# Refining a minibinder against an archaeal Toprim domain protein

The target is a Toprim domain-containing protein from Archaea, possibly a single domain of it.

Target sequence: MNLEEVHEKLARVISELIDANEEALVIVEGERDVKALRGLGVTGEIVTLHRGVRVFNLCERLAAEHRRVVILTDWDVRGGQLARLLRDGFAANGVRVNDDLRARLAALCQKDIKAVEDLPGFADRVAPREEDGRRRQRSNRAWYAGRVRRP

Starting minibinder, 91 residues: DDSDAFEDLFFLLEAYQDGLENARENGDDAYEEILAFLKRLLEIFQAKYKAAKKAFRENKDDADKRAKYQDIKSAYRILIFMAEDIIEAFQ

Computed backbone of the complex, before any changes:
């Protein structure tokens, strides 16, 4: 997959994540993941799954206030195990789970990064380049705001 | 940085959970003191959560402040859930 194709697919997934988070709670593993998603233009509610939290208790508590969730745990073995536990816990409480966005992100980036906190850096690396290679100073907000909403 | 501060609070709760487990296993008389402090910490988290929730409602028209207070509110909500779960397991 070439960089242009990766960029286009990544932009679509991030756009769909932004749209989904208007109605769905996003779950990540840490506070640095929250910061990374805000840098990408994600504006809805995000909570962390700290490893000291009992997953099924958390799912039950969150089900009282949320009907749809997006699971974005890390793309390593532990993150996959957590994603399965979260899916089972939310499903047991009647919460609709989106795990498609995580799978699509993994397919694009798991060979290069392992966590959501690294997404802004990855997105910058695959973004279209000017000849001189300068690109880090462009706003991630402007990059995604112009691409994801096709009238 | 608020992200580092919240991660520190999560690690603090984990440390208290470990401390309670060790005190229970060893019959350590510090058990009740650790549990009492955790209950006071929960009250602080609850107050901070309510303040962040109010600030979030009052700043919905400012995108930067809305995101800031939503993240603070959400972090304290999870801290509350974790503290409540620990207290329930050890009381």
């Amino acid at each position: 997959m070439n960089l242009e194709e990766v960029h286009e697919k990544l932009a679509r997934v991030i756009s769909e994540l932004i749209d989904a988070n208007e109605e769905a709670l996003v779950i990540v593993e840490g506070e640095r993941d929250v910061k990374a998603l805000r840098g990408l233009g994600v504006t809805g509610e995000i909570v962390t799954l700290h490893r000291g939290v009992r997953v099924f208790n958390l799912c039950e508590r969150l089900a009282a206030e949320h009907r749809r969730v997006v699971i974005l745990t890390d793309w390593d073995v532990r993150g996959g195990q957590l994603a399965r536990l979260l899916r089972d816990g939310f499903a047991a409480n009647g919460v609709r789970v989106n795990d498609d966005l995580r799978a699509r992100l993994a397919a694009l980036c798991q060979k290069d990064i392992k966590a959501v906190e690294d997404l802004p850096g990855f997105a910058d690396r695959v973004a279209p380049r000017e000849e001189d290679g300068r690109r880090r100073q462009r706003s991630n907000r402007a990059w995604y705001a112009g691409r994801v909403r096709r009238p | 940085d608020d992200s580092d501060a919240f991660e520190d609070l999560f690690f603090l709760l984990e440390a208290y959970q470990d401390g309670l487990e060790n005190a229970r296993e060893n019959g350590d008389d510090a058990y009740e003191e650790i549990l009492a402090f955790l209950k006071r910490l929960l009250e602080i988290f609850q107050a901070k959560y309510k303040a962040a929730k109010k600030a979030f409602r009052e700043n919905k028209d400012d995108a930067d402040k809305r995101a800031k207070y939503q993240d603070i509110k959400s972090a304290y909500r999870i801290l509350i859930f974790m503290a409540e779960d620990i207290i329930e397991a050890f009381q």

The site combines charged and greasy surfaces. Binder helix 1 meets the target's helical Glu31 and Arg32, along with His50 and Arg51 in a loop. Binder helix 3 runs from target Arg38, past Glu45 and the strand at Val47, to a helix bearing Asn57, Leu58, Arg61, Leu62 and Glu65.

All structures and binding effects here come from computational prediction, not from experiments. Each variant is made from, and compared with, the current lead, which is initially the starting design. Edited residues always belong to the binder.

## 1. Positions 71, 74 and 78

The edits are Asp71 to Arg, Ser74 to Thr and Ile78 to Gln. Asp71 forms a salt bridge with target Arg38 and touches Val34, Ser74 hydrogen-bonds to target Glu45, and Ile78 rests on target Val47.

Predicted binding is weaker. Thr74 keeps the hydrogen bond, but Arg71 brings positive charge beside target Arg38, and polar Gln78 sits against greasy Val47. Either mismatch could contribute. The binder also shifts, losing its salt bridges to target Lys35 and Arg32.

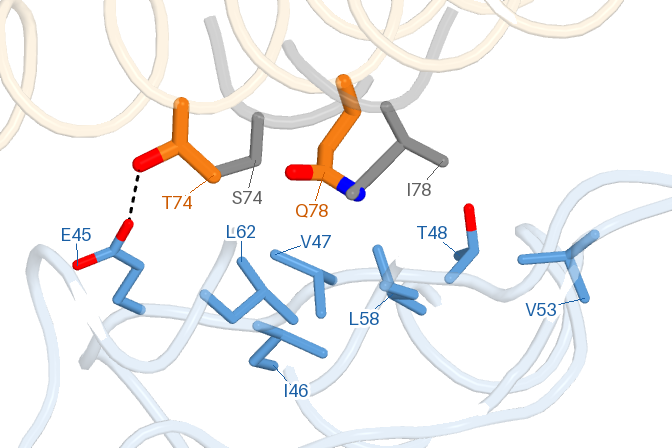
Ile78 to Gln and Ser74 to Thr near target Glu45 and Val47, with old side chains gray, new ones orange and target residues blue. Throughout, dashed lines are the polar contacts of just the one model drawn; the text goes by what most predictions agree on, which may be fewer bonds.

## 2. Positions 4 and 7

Asp4, which pairs with target Arg32, becomes Leu. Glu7, which lies against target Glu31 and hydrogen-bonds to its backbone, becomes Met.

The variant is predicted to bind more weakly. Leu4 finds no lasting partner, while Met7 touches target Glu31 and Arg32 without the hydrogen bond. Nonpolar side chains seem a poor trade in this charged region.

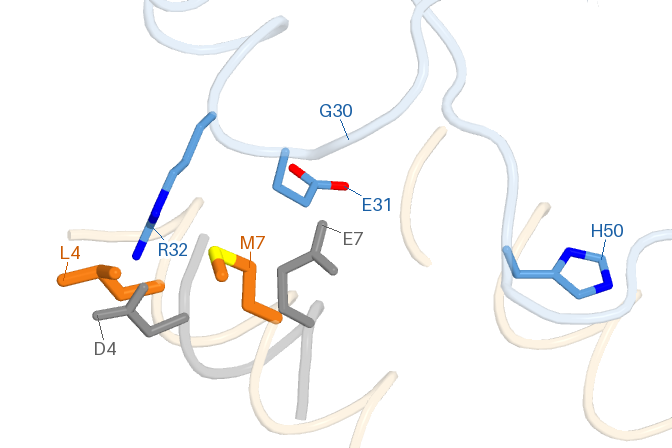
Glu7 to Met and Asp4 to Leu near target Glu31 and Arg32.

## 3. Positions 1 and 85

This variant changes Asp1 to Ser and Asp85 to Thr. Asp1 pairs with target Lys35, while Asp85 touches target Asn57 and pairs with Arg61.

Predicted binding is much weaker, and the binder cannot be placed reliably, so its new contacts are unknown. Removing acids that anchor opposite ends of the interface is a plausible cause.

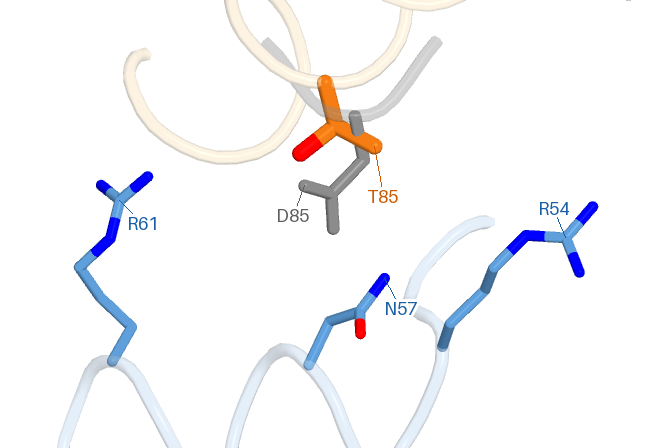
Asp85 to Thr near target Arg54, Asn57 and Arg61.

## 4. Positions 67 and 81

Ala67, which only grazes target Arg38, becomes Ile. Phe81, nestled against target Leu58, Arg61 and Leu62, becomes Trp.

Predicted binding is stronger, and this variant becomes the current lead. Ile67 reaches target Arg38 and Thr43, while Trp81 presents a larger ring to the same partners as before. Added nonpolar contact probably outweighs the polar links that binder Lys73, Ser74 and Arg77 lose with target Glu45, though neither edit can be credited alone.

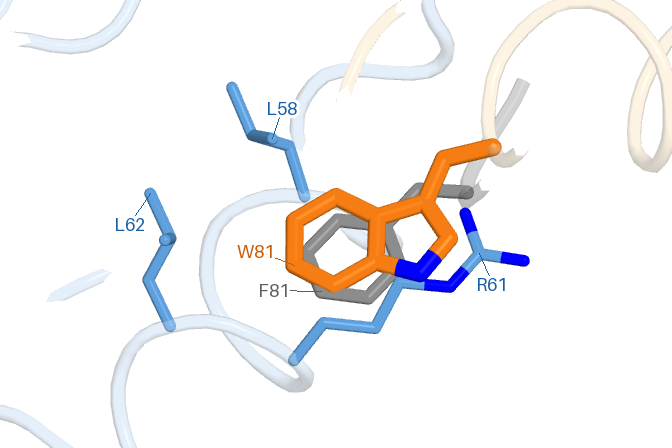
Phe81 to Trp beside target Leu58, Arg61 and Leu62.

## 5. Positions 4, 7 and 85

Here the edits are Asp4 to Tyr, Glu7 to Arg and Asp85 to Asn. The old acids engage target Arg32, Glu31 and Arg61, respectively, and Asp85 also meets target Arg54 and Asn57.

The result is much weaker predicted binding. Tyr4 makes no stable contact, and Arg7 puts like charge near target Arg32. Asn85 hydrogen-bonds to target Asn57 and Arg61 but cannot form a salt bridge. Lost charge complementarity is the likely common thread.

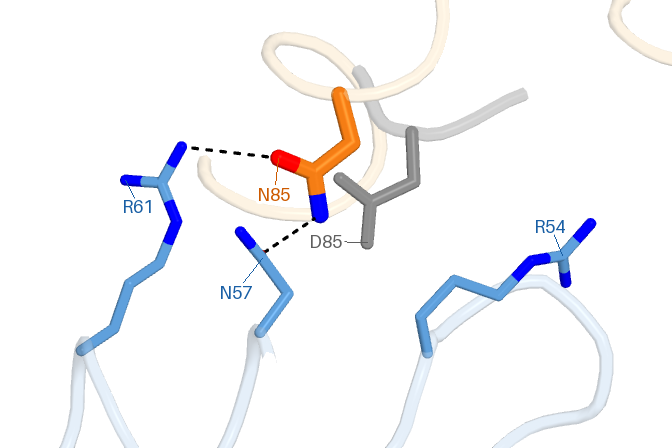
Asp85 to Asn near target Arg54, Asn57 and Arg61.

## 6. Positions 1, 17 and 74

Asp1 becomes Thr, Gln17 becomes Glu and Ser74 becomes Arg. Asp1 pairs with target Lys35, whereas Gln17 merely brushes target Gly52 and Ser74 skims the stretch from Glu45 to Val47.

Binding is predicted to be weaker. Arg74 lies along target Ile46 and Val47 and bonds to the Ile46 backbone, while Glu17 remains peripheral. Thr1 drops the salt bridge, and binder Asp85 loses its hydrogen bond to target Asn57. These losses may outweigh the gains.

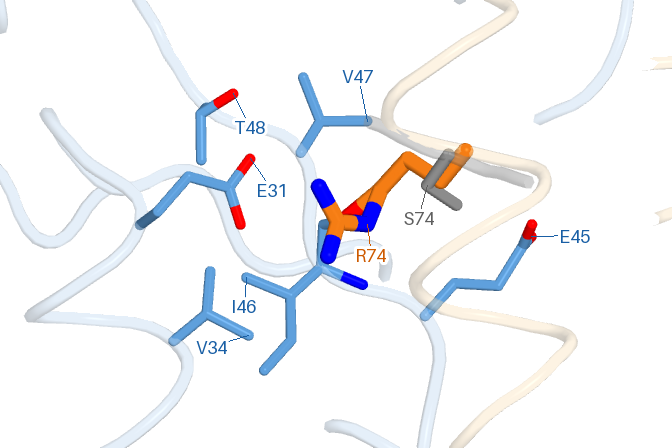
Ser74 to Arg beside target Glu45, Ile46 and Val47.

## 7. Positions 1, 10 and 77

The variant carries Asp1 to Glu, Phe10 to Val and Arg77 to Tyr. The original residues pair with target Lys35, rest against His50 and pair with Glu65, respectively.

Predicted binding is far weaker, and the binder shifts. Glu1 keeps its charge but not its partner, and the smaller Val10 hardly reaches target His50. Tyr77 leans on target Leu62, which binder Trp81 no longer contacts. Losing charge pairs and aromatic contact together probably unsettles the fit.

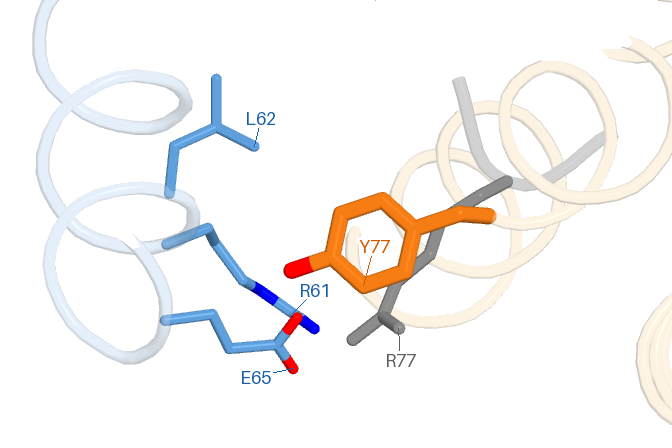
Arg77 to Tyr near target Arg61, Leu62 and Glu65.

## 8. Positions 67 and 85

Ile67, set against target Arg38 and Thr43, becomes Met. Asp85, which contacts target Arg54 and Asn57 and pairs with Arg61, becomes Glu.

Weaker binding is predicted. Met67 keeps the same neighbors. Glu85 hydrogen-bonds to target Asn57 and the Arg54 backbone but misses the salt bridge with Arg61, suggesting that an acid's length matters here as well as its charge.

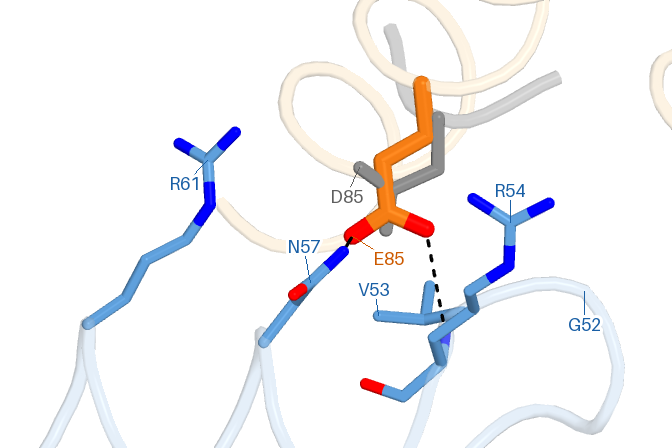
Asp85 to Glu near target Arg54, Asn57 and Arg61.

## 9. Positions 6, 66 and 77

The edits are Phe6 to Met, Arg66 to Lys and Arg77 to Pro. Phe6 lies against target Glu31, Arg66 lightly touches target Thr43, and Arg77 pairs with target Glu65.

This combination makes predicted binding much weaker. Met6 still meets target Glu31, but neither Lys66 nor Pro77 holds on to the target. Besides removing a salt bridge, proline lacks the backbone NH that helices rely on and may distort helix 3.

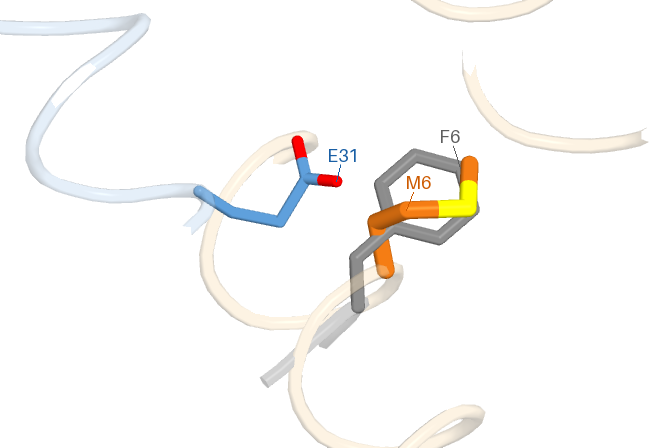
Phe6 to Met beside target Glu31.

## 10. Positions 10, 70 and 75

Phe10 becomes Tyr, Gln70 becomes His and Ala75 becomes Tyr. Phe10 rests on target His50, Gln70 bonds to the target's Gly44 backbone and touches Glu45, and Ala75 grazes target Glu31.

The binder adopts a different pose, with much weaker predicted binding. His70 hydrogen-bonds to target Arg38 and the Ile46 backbone, but neither tyrosine makes a lasting contact. One possibility is that a bulky ring at position 75 does not fit the original arrangement.

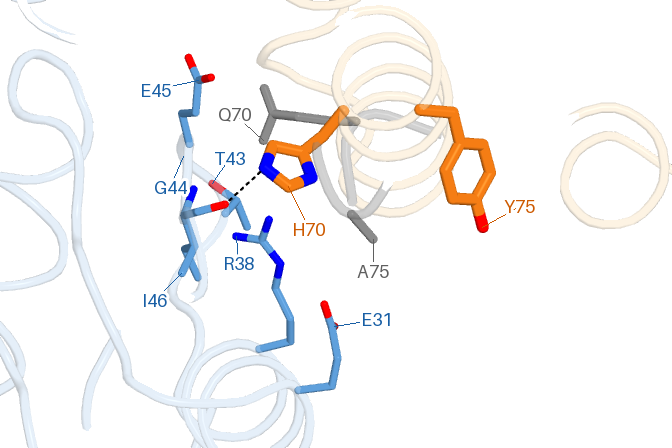
Gln70 to His and Ala75 to Tyr near target Glu31, Arg38, Gly44 and Glu45.

## 11. Positions 4 and 81

This variant combines Asp4 to Trp with Trp81 to Glu. Asp4 pairs with target Arg32, and Trp81 covers target Leu58, Arg61 and Leu62.

Predicted binding is far weaker. Trp4 has no steady partner, although binder Glu7 takes over the pairing with target Arg32. Glu81 gains a salt bridge to target Arg61 but abandons the leucines. A charge pair appears unable to replace that hydrophobic cover.

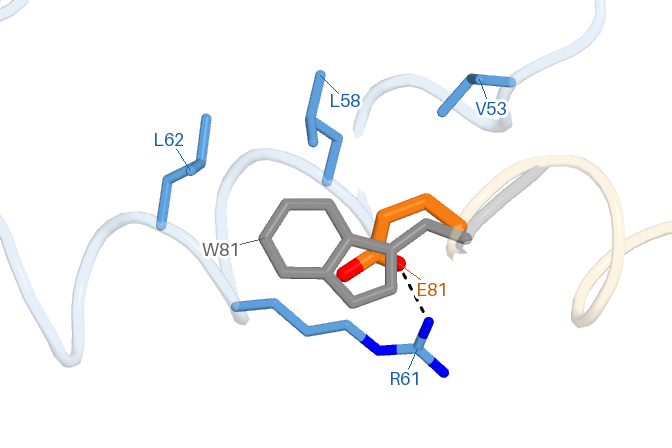
Trp81 to Glu beside target Leu58, Arg61 and Leu62.

## 12. Positions 10, 82 and 84

Phe10 and Met82 both become Leu, and Glu84 becomes Gln. Phe10 contacts target His50, Met82 lies across target Gly52 and Val53, and Glu84 pairs with target Arg61.

These edits leave predicted binding weaker. Leu10 keeps its contact, but Leu82 loses target Gly52 and neutral Gln84 scarcely meets Arg61. Binder Asp85 also loses its hydrogen bond to target Asn57. Several modest losses probably add up.

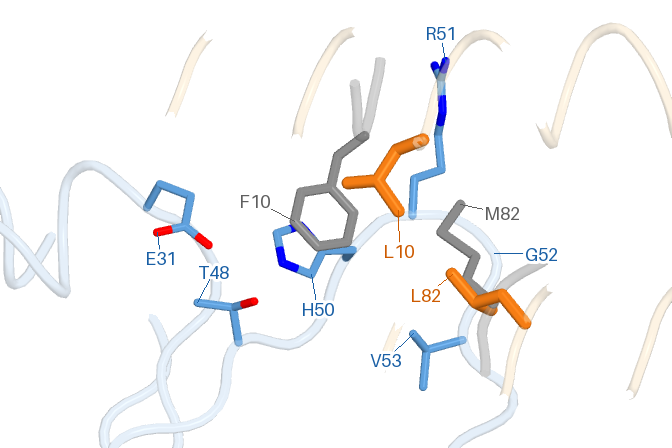
Met82 to Leu and Phe10 to Leu near target His50, Gly52 and Val53.

## 13. Positions 1 and 85

The edits are Asp1 to Ser and Asp85 to Ala, replacing the salt-bridge partners of target Lys35 and Arg61.

The prediction is for weaker binding. Neither new residue keeps a stable contact, and a new hydrogen bond from binder Ser3 to the target's Glu31 backbone apparently cannot compensate. The drop is smaller than in variant 3, but both the parent design and residue 85 differ, so the reason is unclear.

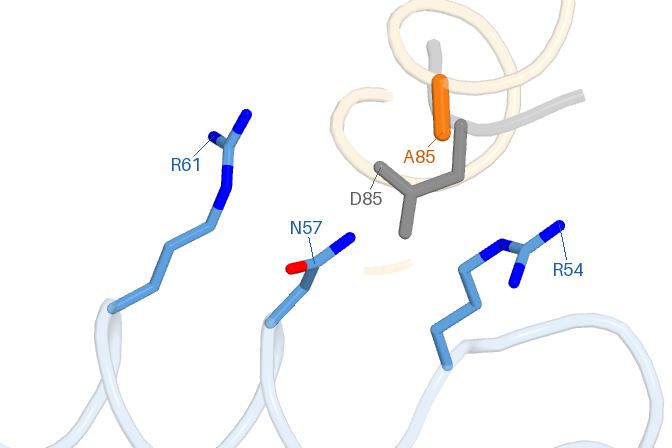
Asp85 to Ala near target Arg54, Asn57 and Arg61.

## 14. Positions 11, 55 and 70

Phe11 becomes Ala, Ala55 becomes Lys and Gln70 becomes Leu. In the current lead, neither Phe11 nor Ala55 consistently touches the target, while Gln70 bonds to the target's Gly44 backbone and meets Glu45.

The variant is predicted to bind more strongly and takes over as the current lead. Leu70 lies against target Gly44 and Glu45. Nearby, binder Arg66 bonds to the target's Thr43 backbone, and binder Ser74 regains its bond to target Glu45. A snugger local fit is plausible, though Ala11 and Lys55, both out of contact, could act indirectly.

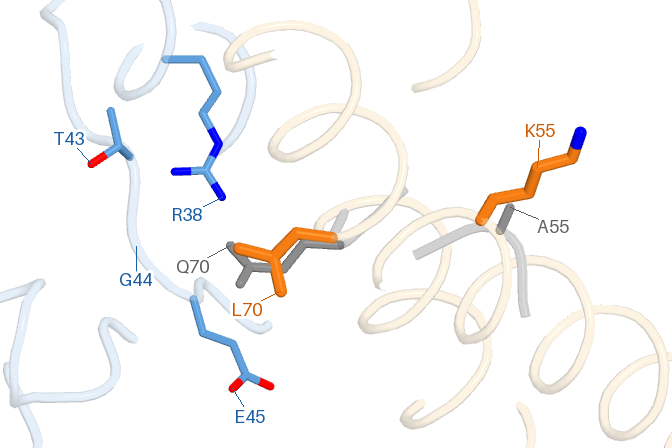
Gln70 to Leu and Ala55 to Lys, shown with target Arg38, Thr43, Gly44 and Glu45.

## 15. Positions 7, 70 and 78

Each edit shortens a side chain: Glu7 to Asp, Leu70 to Val and Ile78 to Val. Glu7 bonds to the target's Glu31 backbone, Leu70 covers target Gly44 and Glu45, and Ile78 rests on target Val47.

Predicted binding becomes weaker. Asp7 trades its hydrogen bond for a salt bridge with target Arg32. Val70 loses target Gly44, and Val78 only skims Val47 and its neighbors. The valines probably leave the interface less well filled.

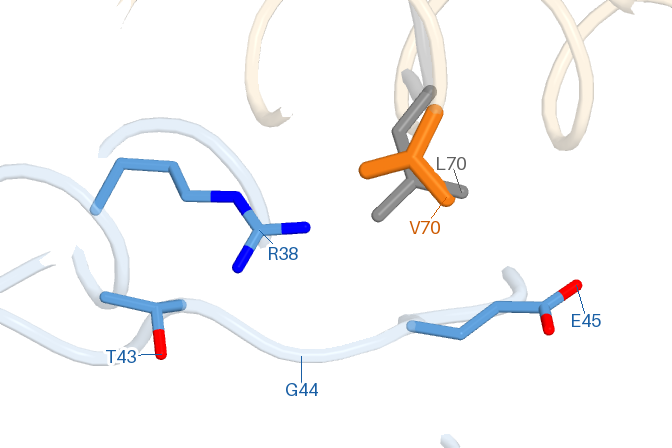
Leu70 to Val near target Gly44 and Glu45.

## 16. Positions 7, 78 and 85

Here Glu7 becomes Gln, Ile78 becomes Val and Asp85 becomes Ala. The old residues engage target Glu31, Val47, and Asn57 with Arg61, respectively.

The computed outcome is weaker binding. Gln7 touches target Glu31 without the backbone hydrogen bond, Val78 again makes only glancing contact, and Ala85 loses its partners. Any of these could contribute.

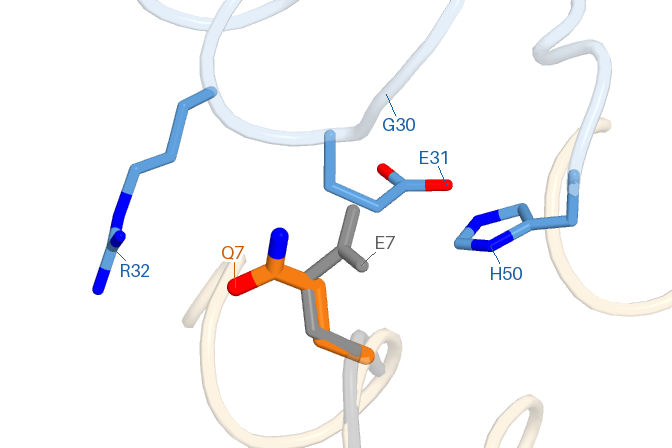
Glu7 to Gln near target Glu31 and Arg32.

## 17. Positions 71, 81 and 84

Asp71 and Trp81 both become Val, and Glu84 becomes Lys. The acids pair with target Arg38 and Arg61, respectively, while Trp81 covers target Leu58, Arg61 and Leu62.

Predicted binding is much weaker, with no trustworthy placement of the binder. The likely explanation is cumulative: salt bridges disappear, a large ring shrinks to a small side chain, and a positive charge would face target Arg61.

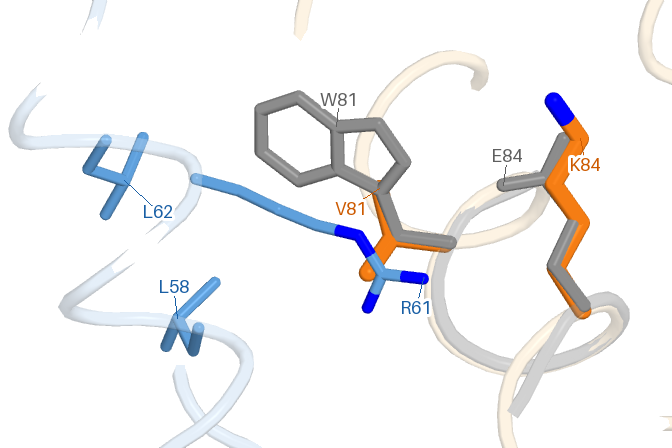
Trp81 to Val and Glu84 to Lys near target Leu58, Arg61 and Leu62, with the variant laid onto the earlier design's pose.

## 18. Positions 10, 75 and 85

The edits are Phe10 to Tyr, Ala75 to Lys and Asp85 to Ile. Phe10 rests on target His50, Ala75 brushes target Glu31, and Asp85 bonds to target Asn57 and pairs with Arg61.

Binding is predicted to be weaker. Tyr10 keeps its contact and Lys75 gains a salt bridge to target Glu31, but Ile85 touches its neighbors without polar bonds. Binder Asp4, Phe6 and Trp81 also lose target Arg32, Glu31 and Leu58, respectively. These losses probably outweigh the new charge pair.

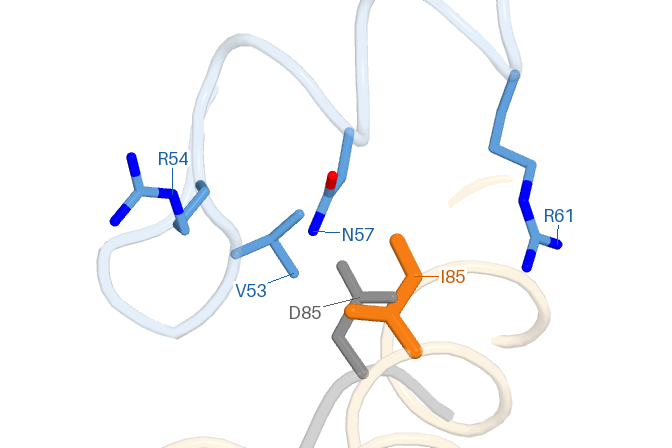
Asp85 to Ile near target Asn57 and Arg61.

## The final design

Variant 14 is the best overall, with a confidently modelled interface and stronger predicted binding than the start. It carries Phe11 to Ala, Ala55 to Lys, Ala67 to Ile, Gln70 to Leu and Phe81 to Trp.

Final sequence: DDSDAFEDLFALLEAYQDGLENARENGDDAYEEILAFLKRLLEIFQAKYKAAKKKFRENKDDADKRIKYLDIKSAYRILIWMAEDIIEAFQ

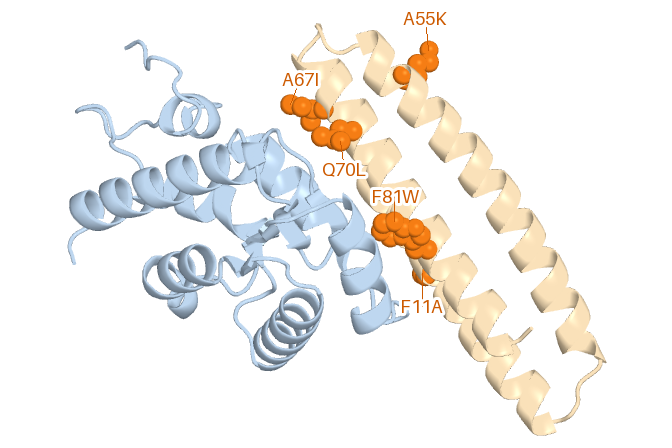
The whole final complex, with the target pale blue, the binder pale orange and side chains that differ from the start as orange spheres.

## What this target wants

Every variant combines edits, so preferences at single positions are inferences. The predictions favor a well-filled nonpolar face on binder helix 3: Ile67 against target Arg38 and Thr43, Leu70 against Gly44 and Glu45, Ile78 on Val47, Met82 over Gly52 and Val53, and a large aromatic, Trp81, over Leu58, Arg61 and Leu62. On helix 1, binder Phe10 covers target His50.

Around this face, they favor matched charges. Binder Asp1, Asp4 and Asp71 pair with target Lys35, Arg32 and Arg38, respectively, and binder Glu14 and Asp18 with target Arg51. Binder Glu84 and Asp85 both engage target Arg61, binder Arg77 pairs with target Glu65, and binder Glu7 bonds to the target's Glu31 backbone. Every variant replacing Asp1, Asp4, Glu7 or Asp85 has weaker predicted binding, even when the charge is kept.

The predictions argue against positive charges beside the target's arginines, smaller or polar residues in the nonpolar face, proline within helix 3, and giving up established salt bridges for greasy side chains.